# Designing a nanobody against FliT

The target was the flagellar biosynthesis protein FliT from Thauera.

Target sequence: MRDLQTVVLAGYETLLRHCAQMLEAARADDWGRLLAYESAYIDTVERLGRMEAGLALDATGRERKAGLLERILEHDFEIRERLLARREELGRLISVAERGHLAGRAYRSQQPLALPDERAEPLPGMP

Starting nanobody (numbered sequentially, not by an antibody scheme): DVQLVESGGGLVQPGGSLRLSCAASGFTESTHIMGWFRQAPGKEREFIGAISVSGGKKYYAVSEKGRFTISRDNSKNTLYLQMNSLRPEDTAVYYCAASRNVFAFAWGTNRYNYWGQGTLVTVSS

Backbone model:
């Protein structure tokens, strides 16, 4: 019988894989693909929460989970950096267009747009 | 059960420093990601930074880089926020948060299962 700890740790490995796919999509400016993987990521997180409820990992399991979580967090923050850079790039492009037309600057004001947490992260897909 | 209690807030002059603490209790294992948030009057709750389970990796909002330092002491189950060179715009209620599981977008408030009650920091002349 495969123990429940092995199944849960495999679930965290699946989360890391999804997060790496999201990062790869972000590096490629493929925001539609990033959105697709985010949905799978969130579904996996919810399933893991249910499976892990009431499960006590042993010391080896806790150490492995902690390592996987640290790698996931590292990917997560690089994704954030790339989202913020894309928001800034789009703001510059809007400003260039406005200087060429009316010397206005209205569109840079979309600062809440760039924080994925409030978007429930189906990502805006800003090509 | 899990509880997070912040302390160390107060009134400080611009340019001053404060160290916030967050005492965590009720966790059965040290596999939680922890972070700091703040909420200024009339604003949304804002991400400050997060720290890995081991404490070896720290992630900050770009605007706070260089002035704030996050650390954790897993032997005391305590999270810290050292704030230096404080400015009036740093005035806010500061919250400690923890997640039972890792979530993508650890800068999002909806990714954290547990929250403290907050500690007020006022930066004023």
């Amino acid at each position: 019988m495969r123990d429940l700890q092995t199944v849960v740790l495999a679930g965290y490995e699946t989360l890391l894989r999804h997060c790496a796919q999201m990062l790869e999509a972000a590096r490629a400016d493929d925001w539609g693909r990033l959105l697709a993987y985010e949905s799978a990521y969130i579904d996996t997180v919810e399933r893991l929460g249910r499976m892990e409820a009431g499960l006590a990992l042993d010391a080896t399991g806790r150490e492995r989970k902690a390592g996987l979580l640290e790698r996931i967090l590292e990917h997560d923050f690089e994704i954030r950096e790339r989202l913020l850079a894309r928001r800034e790039e789009l703001g510059r492009l809007i400003s260039v267009a406005e200087r060429g037309h009316l010397a206005g600057r209205a569109y840079r004001s979309q600062q809440p747009l760039a924080l994925p947490d409030e978007r429930a992260e189906p990502l805006p897909g800003m090509p | 059960d899990v509880q997070l209690v912040e302390s160390g807030g107060g009134l400080v002059q611009p340019g001053g420093s404060l160290r916030l603490s967050c005492a965590a209790s009720g966790f059965t294992e040290s596999t939680h990601i922890m972070g700091w948030f703040r909420q200024a009057p009339g604003k949304e709750r804002e991400f400050i930074g997060a720290i890995s389970v081991s404490g070896g990796k720290k992630y900050y909002a770009v605007s706070e880089k260089g002035r704030f330092t996050i650390s954790r002491d897993n032997s005391k189950n305590t999270l810290y926020l050292q704030m230096n060179s404080l400015r009036p715009e740093d005035t806010a209620v500061y919250y400690c948060a923890a997640s039972r599981n890792v979530f993508a977008f650890a800068w999002g408030t909806n990714r954290y299962n547990y929250w403290g009650q907050g500690t007020l920091v006022t930066v004023s002349s």

All structures and changes in binding described here were computed, and none was checked by experiment.

## Round 1: positions 59 and 105

The binder's first substitutions were Y to L at position 59 and F to D at position 105. Y59, in CDR2, had rested on target L73, E74 and F77. Binder F105, in CDR3, had touched target M22 and E38, with a backbone hydrogen bond to D76.

Predicted binding was weaker, so the starting design stayed. No reliable pose emerged, but a lost aromatic ring or a new negative charge near target E38 could have been responsible.

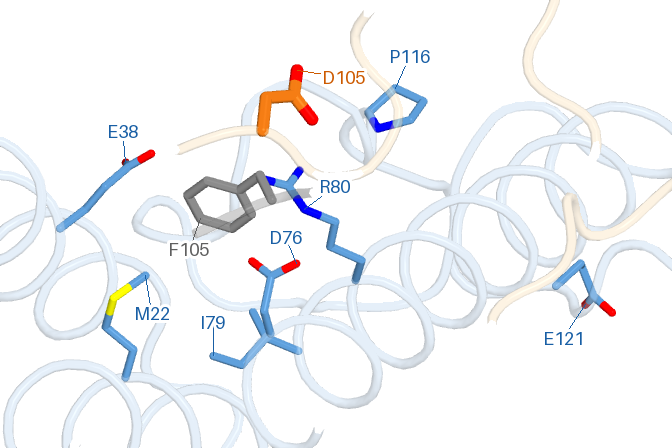
F to D at position 105 (old side chain gray, new orange), with target residues including M22, E38 and D76 in blue. In every panel, a dashed line is a polar contact in that particular model; the description keeps to bonds found in a majority of the models.

## Round 2: positions 104, 105 and 106

CDR3 received A to L at position 104, F to G at position 105 and A to M at position 106. The old residues had touched target Y41, M22 with E38, and F77, respectively.

This variant came out ahead in the prediction and became the best design so far. Binder L104 reached target E38 and I79, binder M106 covered target L73 and F77, and positions 105 and 106 kept their backbone hydrogen bonds to target D76. Binder E29 also gained a salt bridge to target K65. The longer hydrophobic side chains probably outweighed the missing ring.

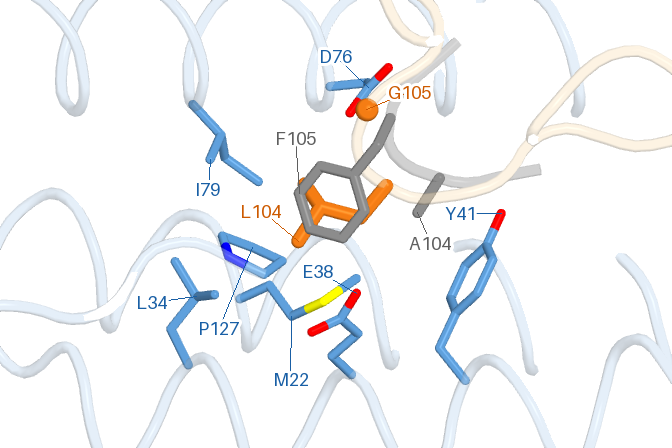
A to L at position 104 and F to G at position 105, near target M22, E38, Y41 and I79.

## Round 3: positions 29, 101 and 107

Next came E to R at position 29, N to D at position 101 and W to S at position 107. The CDR1 glutamate had paired with target K65. In CDR3, the asparagine had hydrogen-bonded to target Y12, and the tryptophan had lain against target D76, F77 and R80.

The variant was predicted to bind far worse and could not be placed reliably. Losing the tryptophan's broad surface was one plausible cause, although either charge change might have contributed.

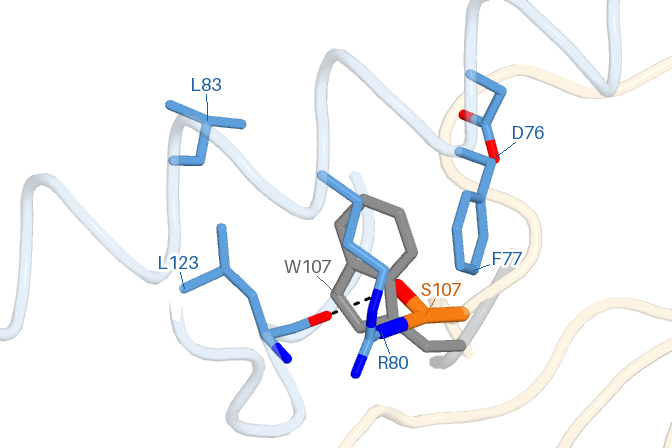
W to S at position 107, near target D76, F77 and R80.

## Round 4: positions 59, 102 and 111

This round combined Y to N at position 59, V to P at position 102 and R to W at position 111. The tyrosine had touched target L73 and F77. In CDR3, the valine had nestled against target L69, I72 and L73, its backbone bonded to target Y41, while the arginine had paired with target E38.

Predicted binding was much weaker, with no dependable structure. Proline restricts the backbone and lacks an amide hydrogen, so it may have disrupted the loop's hold on target Y41.

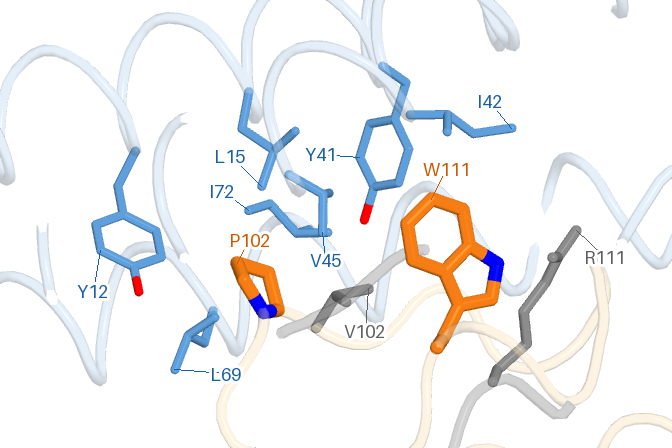
V to P at position 102 and R to W at position 111, with target Y41, L69 and I72.

## Round 5: positions 29 and 31

CDR1 received E to D at position 29 and T to I at position 31. Both old residues had contacted target R62 and K65, and the glutamate had also sat near the like charge of target E52.

The pair was predicted to be beneficial and was carried forward. Neither new residue held a lasting contact. The binder shifted, its S52 hydrogen-bonding to target E70 and its L104 meeting target Y41. The gain may have come from this repositioning or from reduced charge repulsion.

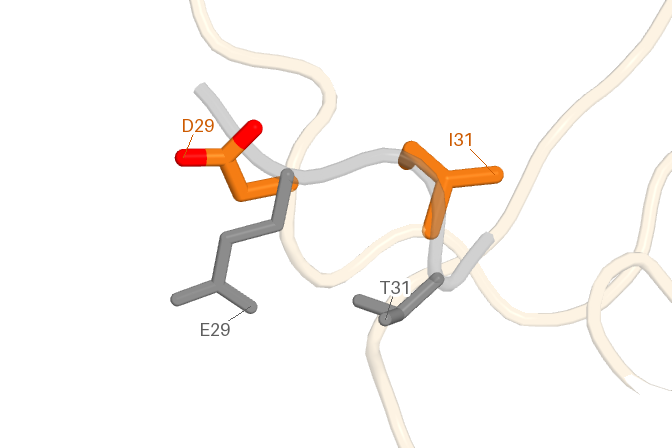
E to D at position 29 and T to I at position 31, with the old binder overlaid on the new pose.

## Round 6: positions 57, 107 and 111

The substitutions were K to L at position 57, W to F at position 107 and R to D at position 111. The CDR2 lysine had formed a salt bridge with target E74, the tryptophan had covered target F77, R80, E81 and L84, and the arginine had grazed target L73.

The design fell far behind in the prediction, and its pose was uncertain. Removing two positive charges and adding a negative one probably suited this acidic site poorly, and the smaller ring offered less surface.

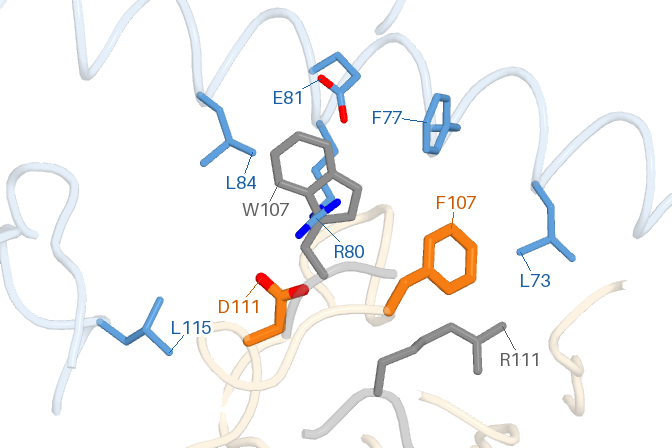
W to F at position 107 and R to D at position 111, with target L73, F77 and R80.

## Round 7: positions 103 and 106

CDR3 took F to I at position 103, which had touched target V45, and M to Y at position 106, which had touched target L73 and F77.

The result was predicted to bind much more weakly. In a shifted pose, the isoleucine only brushed target Y41 and V45, while the tyrosine lay on target D76, F77 and R80. Binder W107 lost target F77, suggesting that the new ring competed with its neighbor.

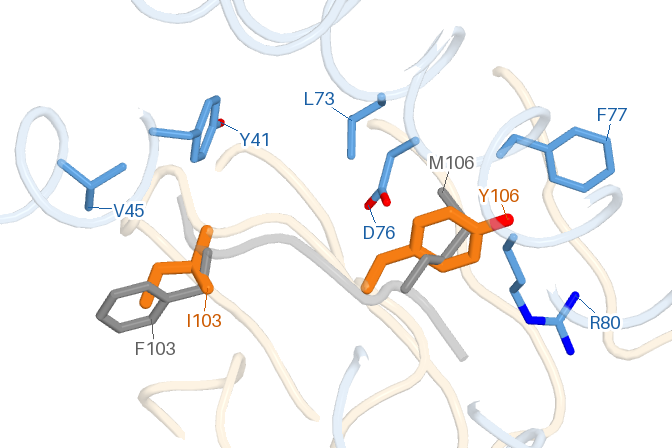
M to Y at position 106 and F to I at position 103, near target V45, F77 and R80.

## Round 8: positions 32, 54 and 103

This variant carried H to T at position 32, S to P at position 54 and F to I at position 103. The CDR1 histidine had rested on target L69, the CDR2 serine had skimmed target A66 and E70, and the phenylalanine had met target V45.

Together they were predicted to be deleterious. The pose moved, bringing the proline onto target A66 and binder Y59 into a hydrogen bond with target E70. These gains apparently did not offset loosened packing at positions 32 and 103.

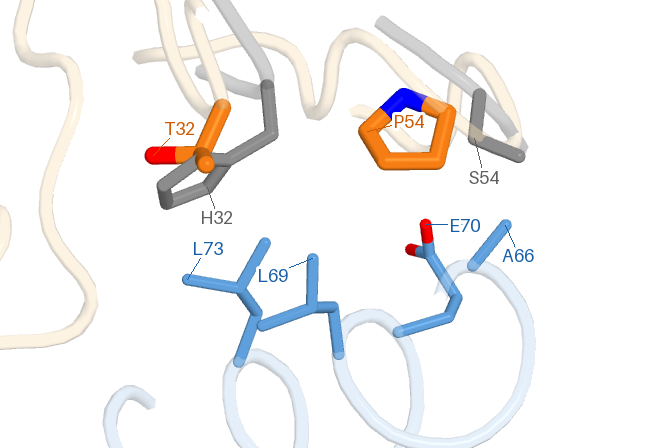
S to P at position 54 and H to T at position 32, near target A66, L69 and E70.

## Round 9: positions 33, 55 and 103

Each CDR changed: I to L at position 33, G to A at position 55 and F to L at position 103. The isoleucine had touched target L73, the glycine backbone had bonded to target E70, and the phenylalanine had leaned on target V45.

Predicted binding was stronger, making this the best design so far. Position 33 kept its contact, while position 103 now only grazed target V45. As the pose adjusted, binder S54 and A55 both lay against target E70 with backbone hydrogen bonds, and binder V102 reached target L15. A closer CDR2 fit was a likely reason.

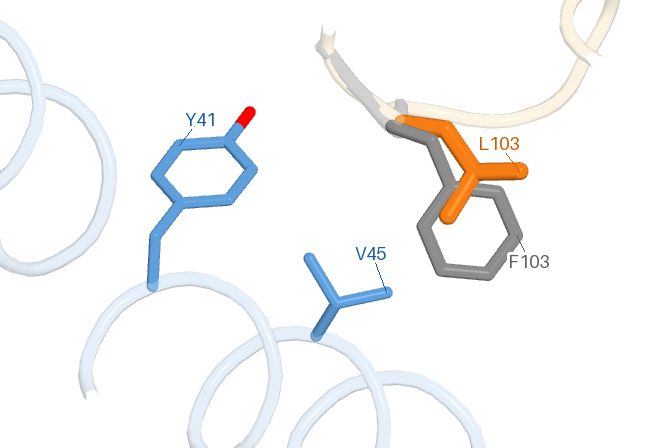
F to L at position 103, near target Y41 and V45.

## Round 10: positions 55, 106 and 110

Here the substitutions were A to G at position 55, M to F at position 106 and N to D at position 110. The alanine had touched target E70, the methionine target L73 and F77, and the CDR3 asparagine target P124.

The variant came out behind in the prediction. The phenylalanine added contact with target D76, but the glycine no longer packed against target E70, binder S54 lost its bond there, and the aspartate left target P124. Those losses probably outweighed the addition.

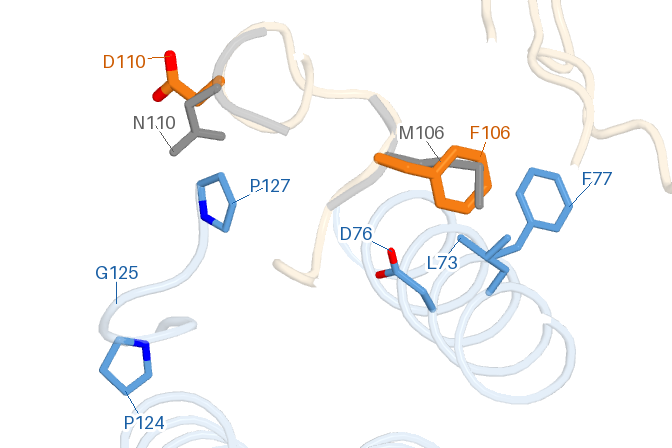
M to F at position 106 and N to D at position 110, near target L73, F77 and P124.

## Round 11: positions 33, 102 and 110

The binder received L to M at position 33, V to L at position 102 and N to L at position 110. The old leucine had touched target L73, the valine target L15, V45 and L69, and the asparagine target P124.

Binding was predicted to be far weaker. The methionine kept its contact, but position 110 let go. The pose shifted, and binder L102 traded target L15 and L69 for Y12, hinting that leucine was too long for the valine's niche.

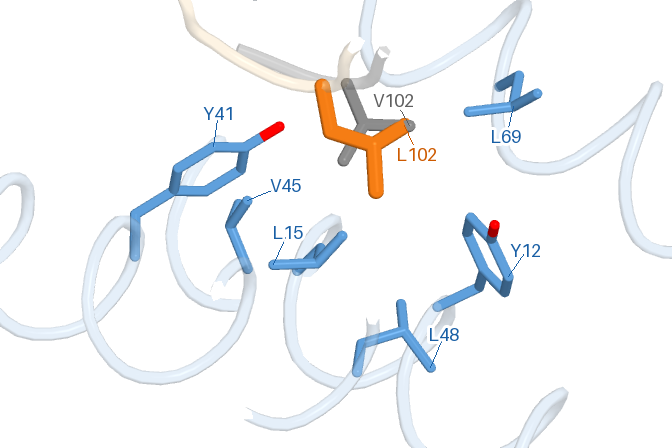
V to L at position 102, among target Y12, L15, V45 and L69.

## Round 12: positions 54, 103 and 111

This round tried S to R at position 54, L to D at position 103 and R to Q at position 111. The serine had bonded to target E70, while the other two had only brushed target V45 and L73, respectively.

The design was predicted to bind worse. Binder R54 formed a salt bridge with target E63, but positions 54 and 55 lost their backbone bonds to target E70. The new ion pair may have been poor compensation, and aspartate probably sat badly beside hydrophobic target V45.

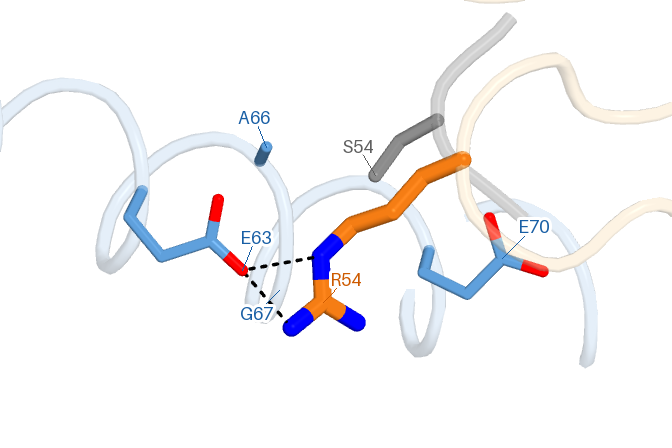
S to R at position 54, near target E63, A66 and E70.

## Round 13: positions 105, 107 and 109

CDR3 took G to N at position 105, W to K at position 107 and T to N at position 109. The glycine had bonded to target D76, the tryptophan had rested on target R80, and the threonine had skimmed target P124 to P127.

The set was predicted to be strongly deleterious. Neither asparagine held a contact, and the binder moved so that its K107 met target I42 and paired with E46. CDR3 seemed to have lost its anchorage around target D76.

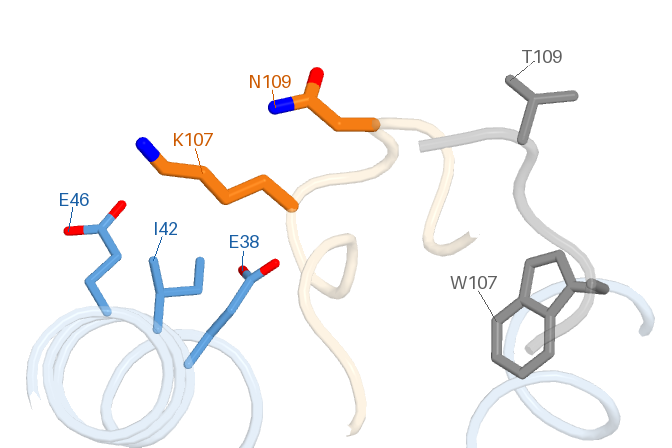
W to K at position 107 and T to N at position 109, the old binder overlaid on the new pose, with target E38, I42 and E46.

## Round 14: positions 32 and 104

H to Y at position 32 accompanied L to G at position 104. The histidine had touched target L69, and the leucine had sat against target M22, Y41 and D76.

The prediction put this variant far behind. The tyrosine preserved its contact, but the glycine scarcely reached target Y41, and in the shifted pose binder S54 left target E70. Removing the leucine likely left a gap and made the loop more flexible.

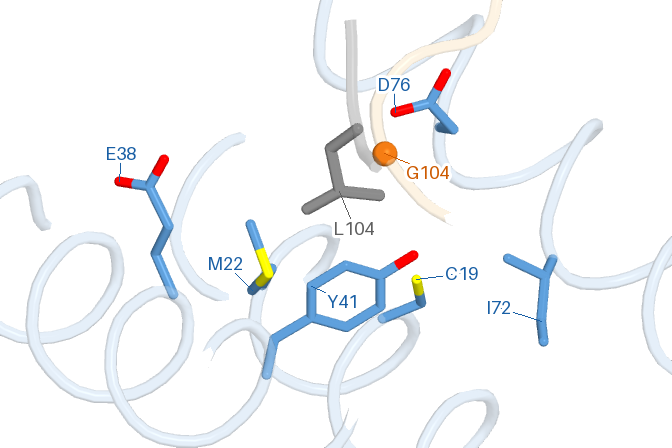
L to G at position 104, near target M22, Y41 and D76.

## Round 15: positions 29, 102 and 111

The substitutions were D to R at position 29, V to F at position 102 and R to N at position 111. The aspartate and arginine had made only glancing contacts, whereas the valine had fitted among target L15, V45 and L69.

Much weaker binding was predicted. Binder F102 lay on target L69 and L73 without the backbone bond to Y41, binder L104 lost target M22 and Y41, and the other new residues held no contact. The bulky ring probably displaced CDR3.

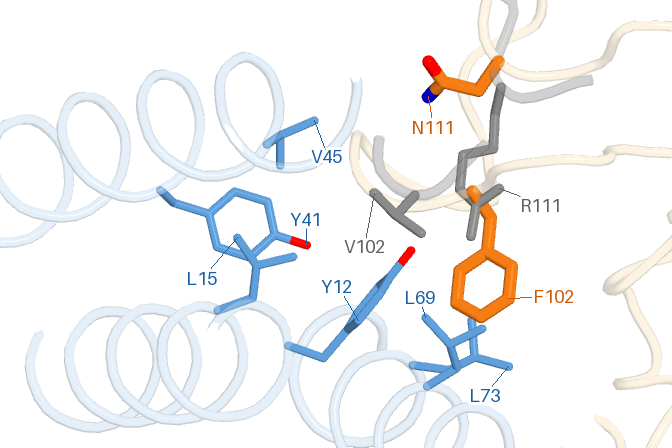
V to F at position 102 and R to N at position 111, with target L15, Y41, L69 and L73.

## Round 16: positions 57 and 107

K to Y at position 57 was combined with W to Q at position 107. The lysine had paired with target E74, and the tryptophan had lain against target R80.

This design was predicted to bind more weakly. The tyrosine found no stable partner, while the glutamine hydrogen-bonded to target E81. That bond apparently could not replace both a salt bridge and aromatic packing.

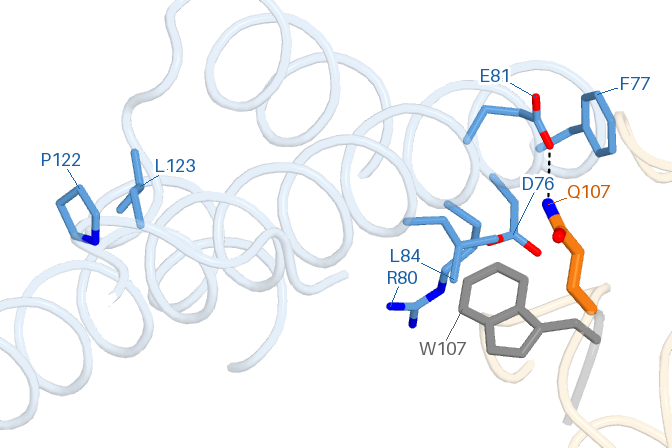
W to Q at position 107, near target R80 and E81.

## Round 17: positions 32, 106 and 109

This variant carried H to F at position 32, M to F at position 106 and T to S at position 109. The histidine had touched target L69, the methionine target L73 and F77, and the threonine, lightly, the target's tail.

Predicted binding was weaker. The rings at positions 32 and 106 added contacts with target L73 and D76, respectively, but the new serine held none, and binder S54 released target E70. As in round 10, extra bulk may have disturbed CDR2.

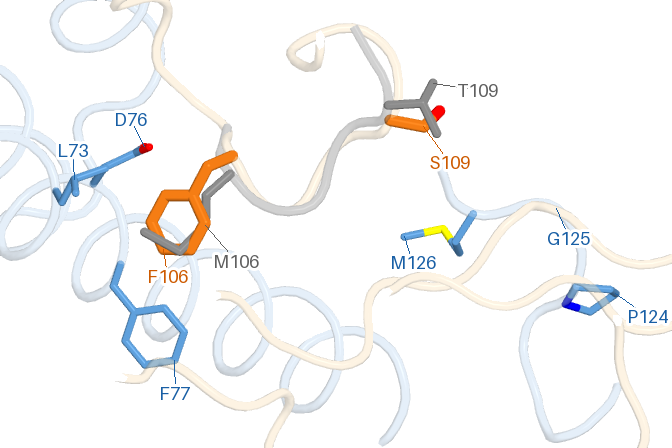
M to F at position 106 and T to S at position 109, near target L73, D76, F77 and P124.

## The best design and what the predictions favored

The best design overall came from round 9 and included the substitutions of rounds 2 and 5. It had a confidently modelled interface and was predicted to bind far more tightly than the starting nanobody.

Final sequence: DVQLVESGGGLVQPGGSLRLSCAASGFTDSIHLMGWFRQAPGKEREFIGAISVSAGKKYYAVSEKGRFTISRDNSKNTLYLQMNSLRPEDTAVYYCAASRNVLLGMWGTNRYNYWGQGTLVTVSS

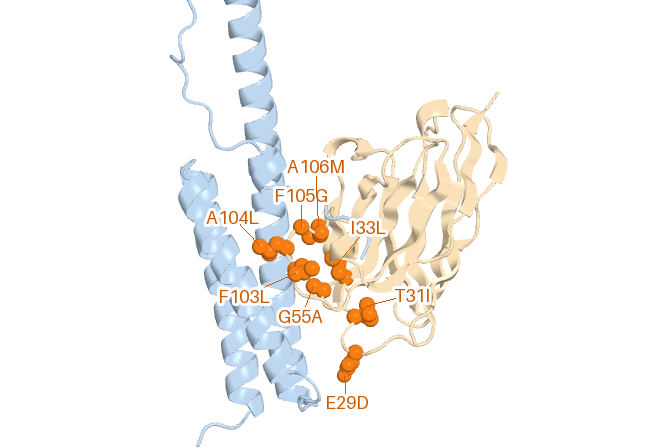
The final complex, with the target pale blue, the binder pale orange and side chains that differ from the start as orange spheres.

Because every round changed several residues, the preferences at single positions remained inferences. In the binder's CDR3, the predictions favored a compact valine at 102 against target L15, V45 and L69, and leucine at 104 against target M22 and Y41. They also favored glycine at 105 and flexible methionine at 106, both bonded through the backbone to target D76, followed by tryptophan at 107 on target R80.

In CDR2, the favored arrangement had small residues at 52, 54 and 55 hydrogen-bonding to target E70, lysine at 57 opposite target E74, and tyrosine at 59 over target L73 and F77. In CDR1, histidine at 32 and leucine at 33 covered target L69 and L73.

The predictions argued against proline or larger residues at binder position 102, glycine at 104, aromatic rings at 106 and replacing W107. Variants lacking binder R111 also fell behind, though its slight final contact did not explain why. Above all, new contacts seldom paid off when the backbone bonds to target E70 were lost along the way.